# Editing a minibinder against a Fibrobacter DUF2383 domain-containing protein

Target sequence: MNNQEIAESLMELVKLFSDTAWNYERALDQIQDEDLRLELSELHNEHIGNMENLNSYIRQLGEKTPAYEFSGEMSSELKAITSEMPDDEVIRTLRKNEKVINEKLSSVVEDVQIPELTHELEEEIENEKIYIDTLENLM

Starting binder: MAKSIEEAGREALDALARLPDGLNSIEIQAYARRNYGPELAAEIYVAVKDEMRRRLGPEYEEFMEVLKEYYFGDRERSAAEYEYFRRLLAR

Co-folded model of the target and the binder:
Amino acid sequence: MNNQEIAESLMELVKLFSDTAWNYERALDQIQDEDLRLELSELHNEHIGNMENLNSYIRQLGEKTPAYEFSGEMSSELKAITSEMPDDEVIRTLRKNEKVINEKLSSVVEDVQIPELTHELEEEIENEKIYIDTLENLM
Amino acid sequence: MAKSIEEAGREALDALARLPDGLNSIEIQAYARRNYGPELAAEIYVAVKDEMRRRLGPEYEEFMEVLKEYYFGDRERSAAEYEYFRRLLAR
């Protein structure tokens, strides 16, 4: 892959992280349990950091980073949190979306073949496993 | 002399409410990361939302619906209501 193709793959990941971060916002706005809100705020913070790390790499490849604006459409691979969901369904939905992100990370790692980026993405795959486990423990 | 998380949340909300689009969760979290560090950002974010609830009282639930519409729905339809709440939150 050339730098532009790599950057485009990273931008797809940024879109998934951004969509998931917006889902955490929806969850945080409707869940009332204070301990649960703090845990979800930690996960939200992690996804903001992940987007910043990927955007740093996109810039190193010489490409412009995407804006952090909700475009009106969630990625078809992810499920949006709705106001009617009970808290346990919200948590299950967030966990399912993290599994989708983890699968996409694994696919990008296989394609990228740049050692420093591969190491960063593999670290993120391990982080995703931690997020999935955290969400499972909140159920 | 350390500033409490609650005091930091109030100061952050004051700053964010002066921005035209500072009240969405991504901007709140980013502000908290920049000004208080990534280690405190999650707690500062919760403190900001708690302060919004304190300032708005019963109107907080209406504000959350306005936020959803402004950032995830029809921005133009909700802009006047968003501006009303932003001004209430600004000091």

Every structure and effect on binding here is a computational prediction, not a measurement.

## 1. R33S and Y45L

The binder's Arg33 hydrogen-bonds to target Asn45 and forms a salt bridge with Glu52, while binder Tyr45 rests on target Leu28. True or false: this mutant is predicted to bind less tightly than the starting design, our baseline.

True, by a wide margin. No reliable pose emerges. Shortening both side chains probably removes support, but their effects cannot be separated.

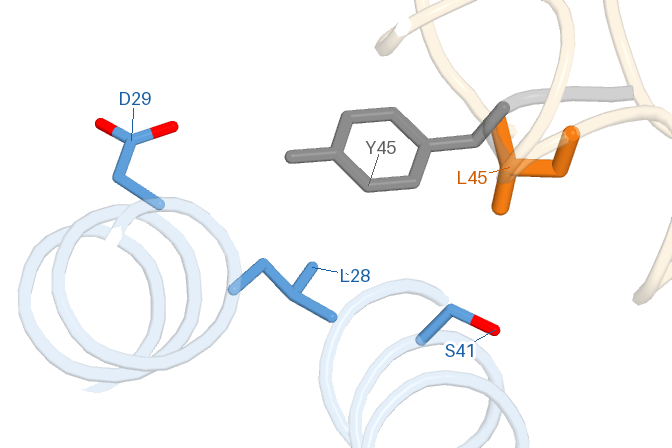
Y45L near target Leu28, Asp29 and Ser41, with the old side chain gray, the new one orange and target residues blue. In every panel, a dashed line is a polar contact in that particular model; the discussion ignores those that don't recur across predictions.

## 2. V46L

Val46, on the binder's third helix, only grazes target Arg37 and Ser41. Which way does predicted affinity move with V46L?

Upward, and this mutant becomes the baseline. Leucine packs against target Leu28, Arg37, Leu38 and Ser41, its extra length apparently filling a partly nonpolar patch that valine hardly reaches.

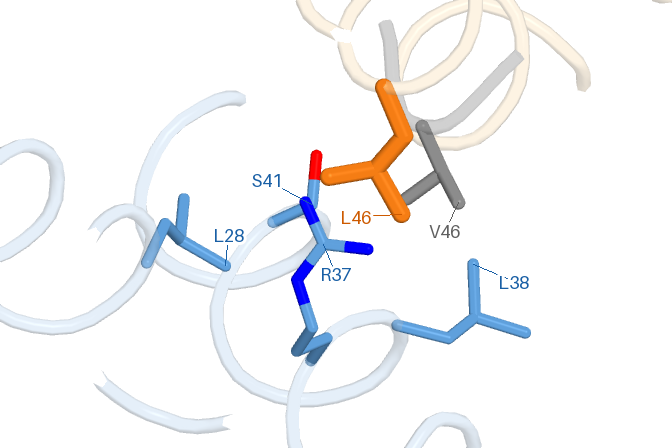
V46L with target Leu28, Arg37, Leu38 and Ser41.

## 3. E39S

Glu39 sits in a binder loop without lasting target contact. Imagine changing only this residue to serine. How would predicted affinity compare?

It is roughly unchanged, and the baseline stays. Serine makes no lasting contact either, which probably explains the indifference.

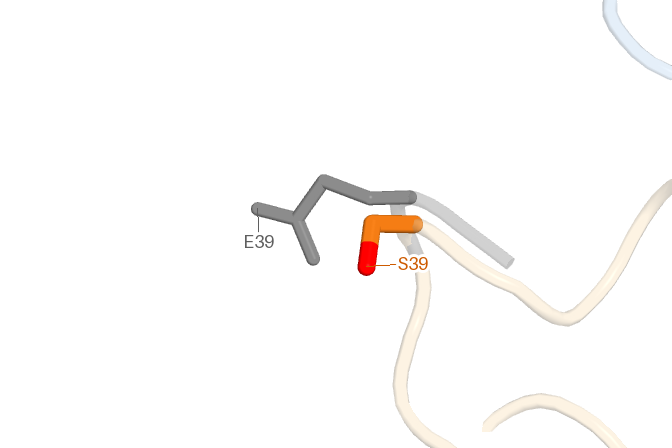
E39S, with no target residue near enough to draw.

## 4. S25T and A42R

Binder Ser25 touches and hydrogen-bonds to target Glu25. Binder Ala42 nestles against target Ser41 and Glu42, its backbone bonding to Ser41. True or false: these edits weaken predicted binding.

True, severely. The mutant has no dependable pose. Arginine may be too bulky for alanine's close fit, though threonine could also contribute.

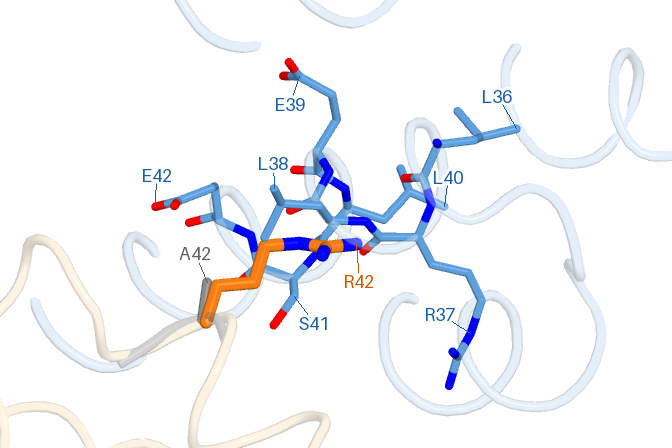
A42R laid onto the baseline pose, near target Leu38, Ser41 and Glu42.

## 5. R33Y

Arg33, on the binder's second helix, engages target Asn45 and Glu52. Where does R33Y take predicted affinity?

Sharply downward. Tyrosine finds no stable contact, and binder Gln29 loses target His44 while gaining a hydrogen bond to Asn45. A neutral ring cannot replace the salt bridge, which likely contributes to the drop.

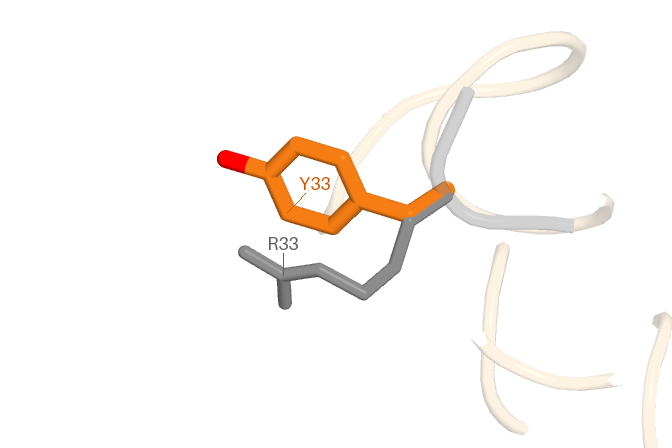
R33Y, with the old binder laid onto the new pose and no target residue in range.

## 6. R33L and F72M

Binder Arg33 pairs with target Glu52, and Phe72, on the binder's fourth helix, leans on target Trp22. How would a version with both edits compare in predicted affinity?

It falls below the baseline. Leucine makes no sustained contact, and methionine touches target Ser18 instead of Trp22. Losing arginine's polar bonds is a plausible cause, but neither edit is isolated.

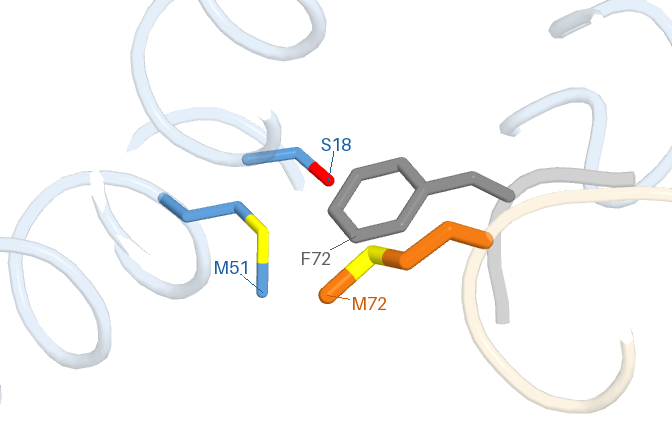
F72M near target Ser18 and Met51, with the old binder laid onto the new pose.

## 7. Q29N and A42N

Binder Gln29 hydrogen-bonds to target His44 and the Ser41 backbone, and lies against His44, Asn45 and Ile48. Binder Ala42 adjoins target Ser41 and Glu42. True or false: this mutant is expected to bind less tightly.

True, much less, and its placement is uncertain. Asparagine may be too short at 29, too large at 42, or both.

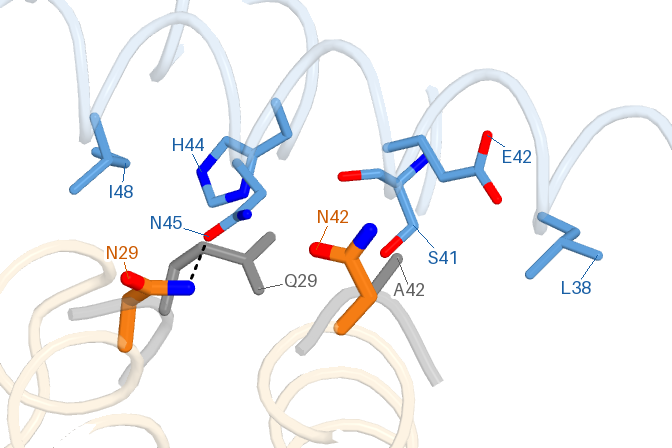
Q29N and A42N with target Ser41, Glu42, His44, Asn45 and Ile48.

## 8. S25F and F72M

Binder Ser25 bonds to target Glu25, and binder Phe72 touches target Trp22. In which direction does predicted affinity go?

Strongly upward, giving a new baseline with both edits. Phe25 packs on target Trp22 and Glu25, Met72 on Trp22 and Phe70, and binder Ile26 gains target Ser18, Ala21 and Trp22. Broader nonpolar packing around Trp22 may explain the gain, which cannot be assigned to either edit alone.

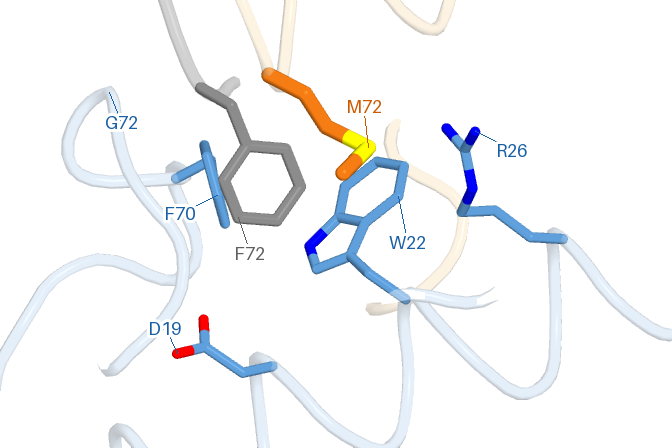
F72M with target Trp22, Arg26 and Phe70.

## 9. F25T and L46R

Binder Phe25 covers target Trp22 and Glu25, while binder Leu46 meets target Leu28's neighbors on the next helix: Arg37, Leu38 and Ser41. Picture both edits together. How would predicted affinity compare?

It is far lower, with no convincing pose. Arginine at 46 would put positive charge beside target Arg37, a likely penalty, though threonine's share is unknown.

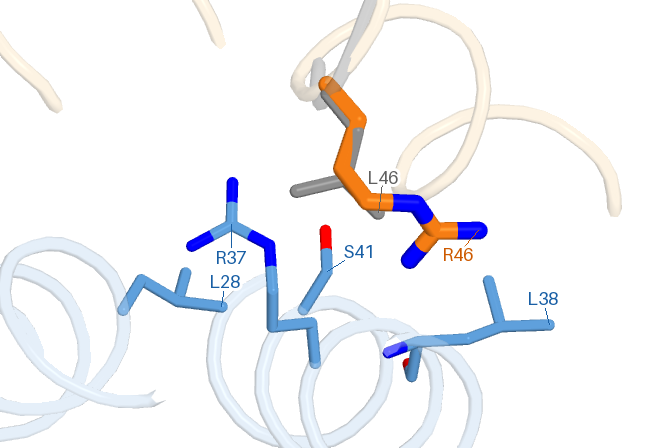
L46R laid onto the baseline pose, with target Leu28, Arg37, Leu38 and Ser41.

## 10. E43D and L46Y

Binder Glu43 just brushes target Leu38, and binder Leu46 fits against target Arg37, Leu38 and Ser41. True or false: predicted binding is weaker with these edits.

True, greatly so, and no trustworthy pose results. Tyrosine may overfill the space that suits leucine, although an effect of aspartate cannot be excluded.

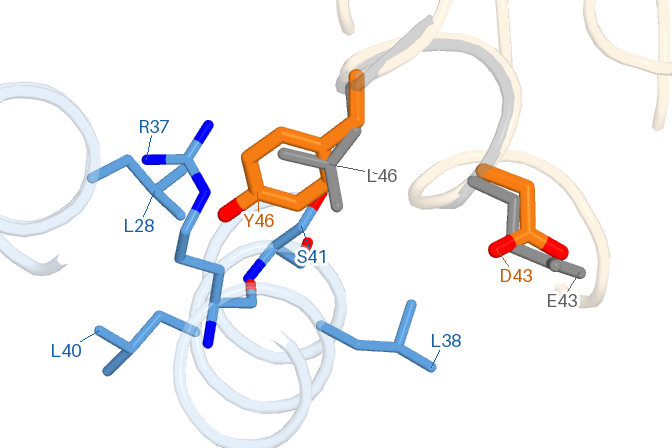
E43D and L46Y laid onto the baseline pose, near target Arg37, Leu38 and Ser41.

## 11. F25H

The binder's Phe25 lies on target Trp22 and Glu25. Which way does F25H shift predicted affinity?

It stays about level, so Phe25 remains. Histidine keeps those contacts, adds target Ala21 and hydrogen-bonds to His44, but binder Ile26 loses target Ser18, Ala21 and Trp22. The gains and losses may cancel.

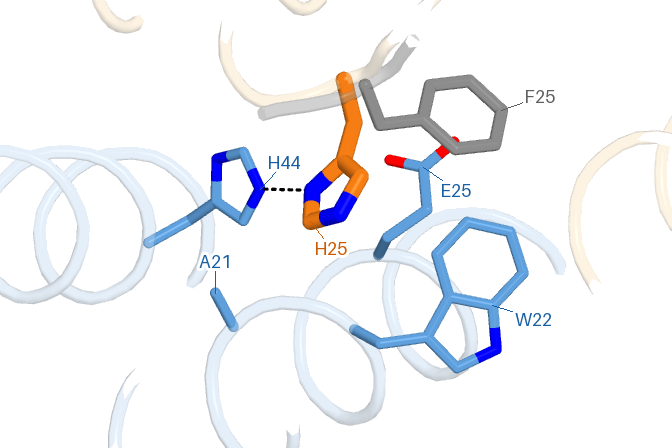
F25H with target Ala21, Trp22, Glu25 and His44.

## 12. Y45S

Binder Tyr45 hydrogen-bonds to target Glu25 and packs against Leu28 and His44. Suppose serine replaces it. How would predicted affinity compare with the baseline's?

It is much lower. Serine scarcely reaches target Ser41, the binder shifts, and its Ile26 loses contacts around target Trp22. The large ring probably helps brace the pose.

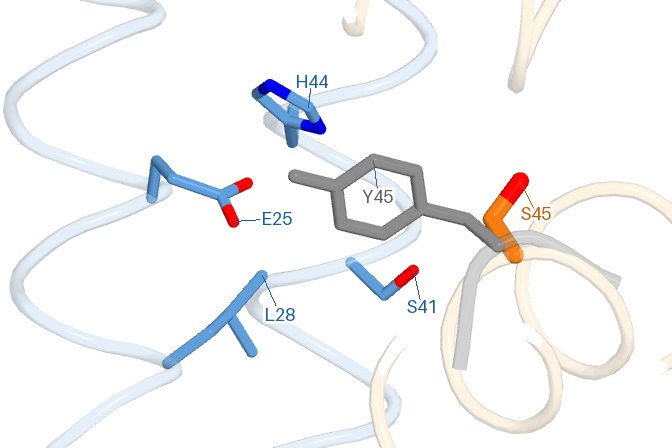
Y45S with target Glu25, Leu28, Ser41 and His44.

## 13. Q29V and A42R

Binder Gln29 bonds to target Ser41 and His44, and binder Ala42 sits snugly against target Ser41 and Glu42. True or false: this pair lowers predicted affinity.

True, substantially, leaving no credible pose. Valine cannot make glutamine's side-chain hydrogen bonds, and arginine may crowd the target helix. Either could be responsible.

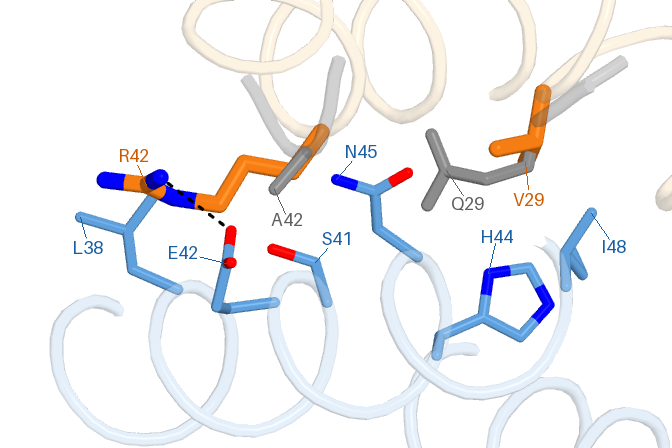
Q29V and A42R with target Ser41, Glu42, His44, Asn45 and Ile48.

## 14. K68A

Lys68, on the binder's fourth helix, makes only glancing contact with target Arg26. Where does predicted affinity head with K68A?

Downward. Alanine also skims Arg26, while binder Glu65 gains a salt bridge to it and binder Tyr60 a hydrogen bond to target Asp29. These contacts do not explain the decline.

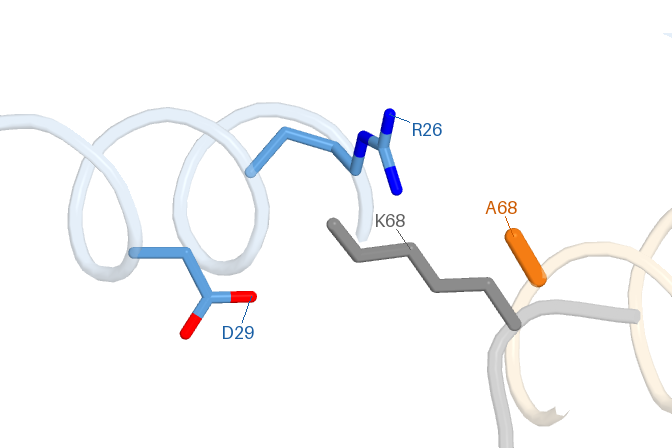
K68A with target Arg26 and Asp29.

## 15. I26M and R33H

Binder Ile26 touches target Ser18, Ala21, Trp22, Ile48, Met51 and Tyr68. Binder Arg33 engages target Asn45, Ile48 and Glu52. Imagine making both edits. How would predicted affinity compare?

It is comparable, and the baseline stands. The pose shifts: Met26 meets target Ile48 and Glu52, His33 has no persistent partner, and binder Gln29 loses hydrogen bonds. New packing by the binder's third helix may compensate, so Arg33 appears dispensable in this setting.

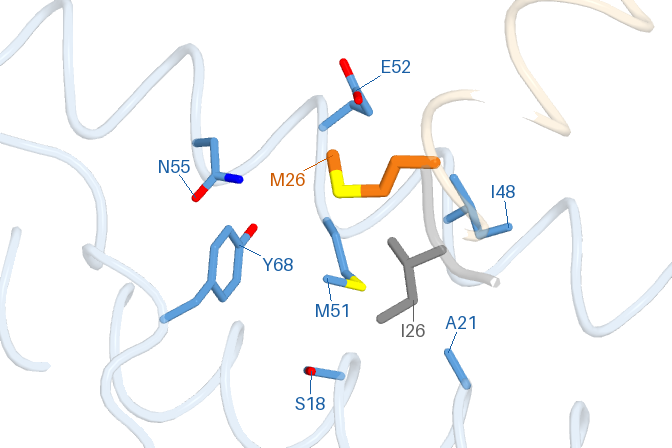
I26M with target Ala21, Ile48, Met51, Glu52 and Tyr68.

## 16. F25G and D50A

Binder Phe25 rests on target Trp22 and Glu25, while binder Asp50 now has no regular target contact. True or false: this mutant is predicted to bind less tightly.

False; it is predicted to bind more tightly, and both edits are kept. Gly25 bonds to target Glu25 through its backbone, binder Asn24 gains target Trp22, and binder Met72 gains target Arg26. Ala50 has no steady partner. Removing the ring may let neighbors settle closer, but the edits' contributions are unresolved.

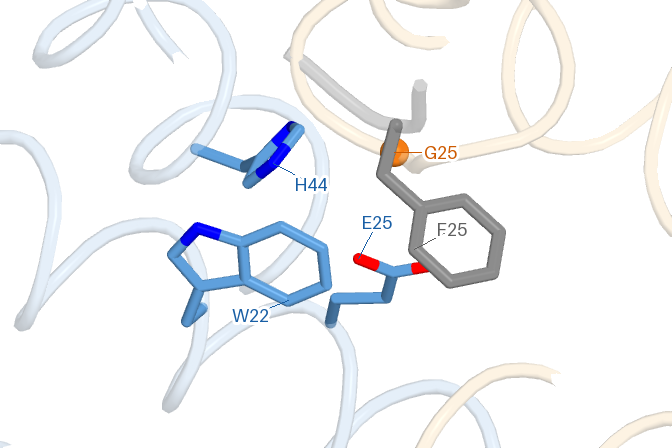
F25G with target Trp22, Glu25 and His44.

## What the predictions favor

The best design is mutant 16, carrying S25G, V46L, D50A and F72M. It has a confidently modelled interface and is predicted to bind far better than the start.

Final binder: MAKSIEEAGREALDALARLPDGLNGIEIQAYARRNYGPELAAEIYLAVKAEMRRRLGPEYEEFMEVLKEYYMGDRERSAAEYEYFRRLLAR

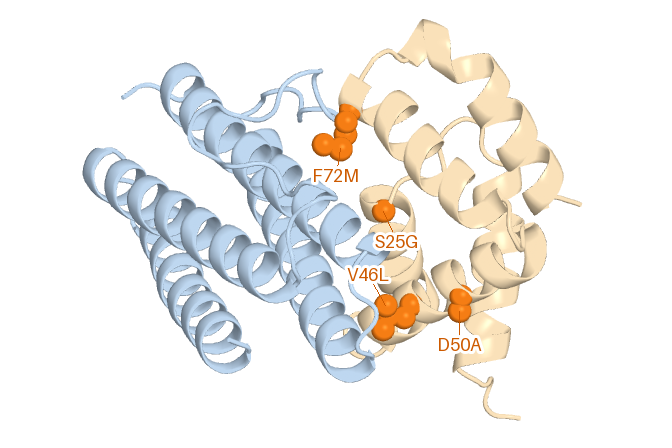
The final complex, with the target pale blue, the binder pale orange and side chains that differ from the start as orange spheres.

The predictions favor nonpolar packing in two regions. Binder Leu46 fits against target Arg37, Leu38 and Ser41, with the ring of binder Tyr45 on target Leu28 and His44. Around target Trp22, the binder supplies Ile26, Tyr71 and Met72. Binder position 25 needs no ring: phenylalanine, histidine and glycine all appear in well-rated designs.

Polar contacts complete the modelled interface. Binder Gln29 reaches target Ser41 and His44, binder Arg33 engages target Asn45 and Glu52, and binder Lys49 pairs with target Glu25 and Asp29. Arg33 is worth keeping, although histidine is tolerated alongside I26M.

On the binder, the single edits argue against serine at 45, tyrosine at 33 and alanine at 68. Paired edits suggest, less firmly, keeping alanine at 42 and glutamine at 29, and avoiding threonine at 25 and arginine or tyrosine at 46.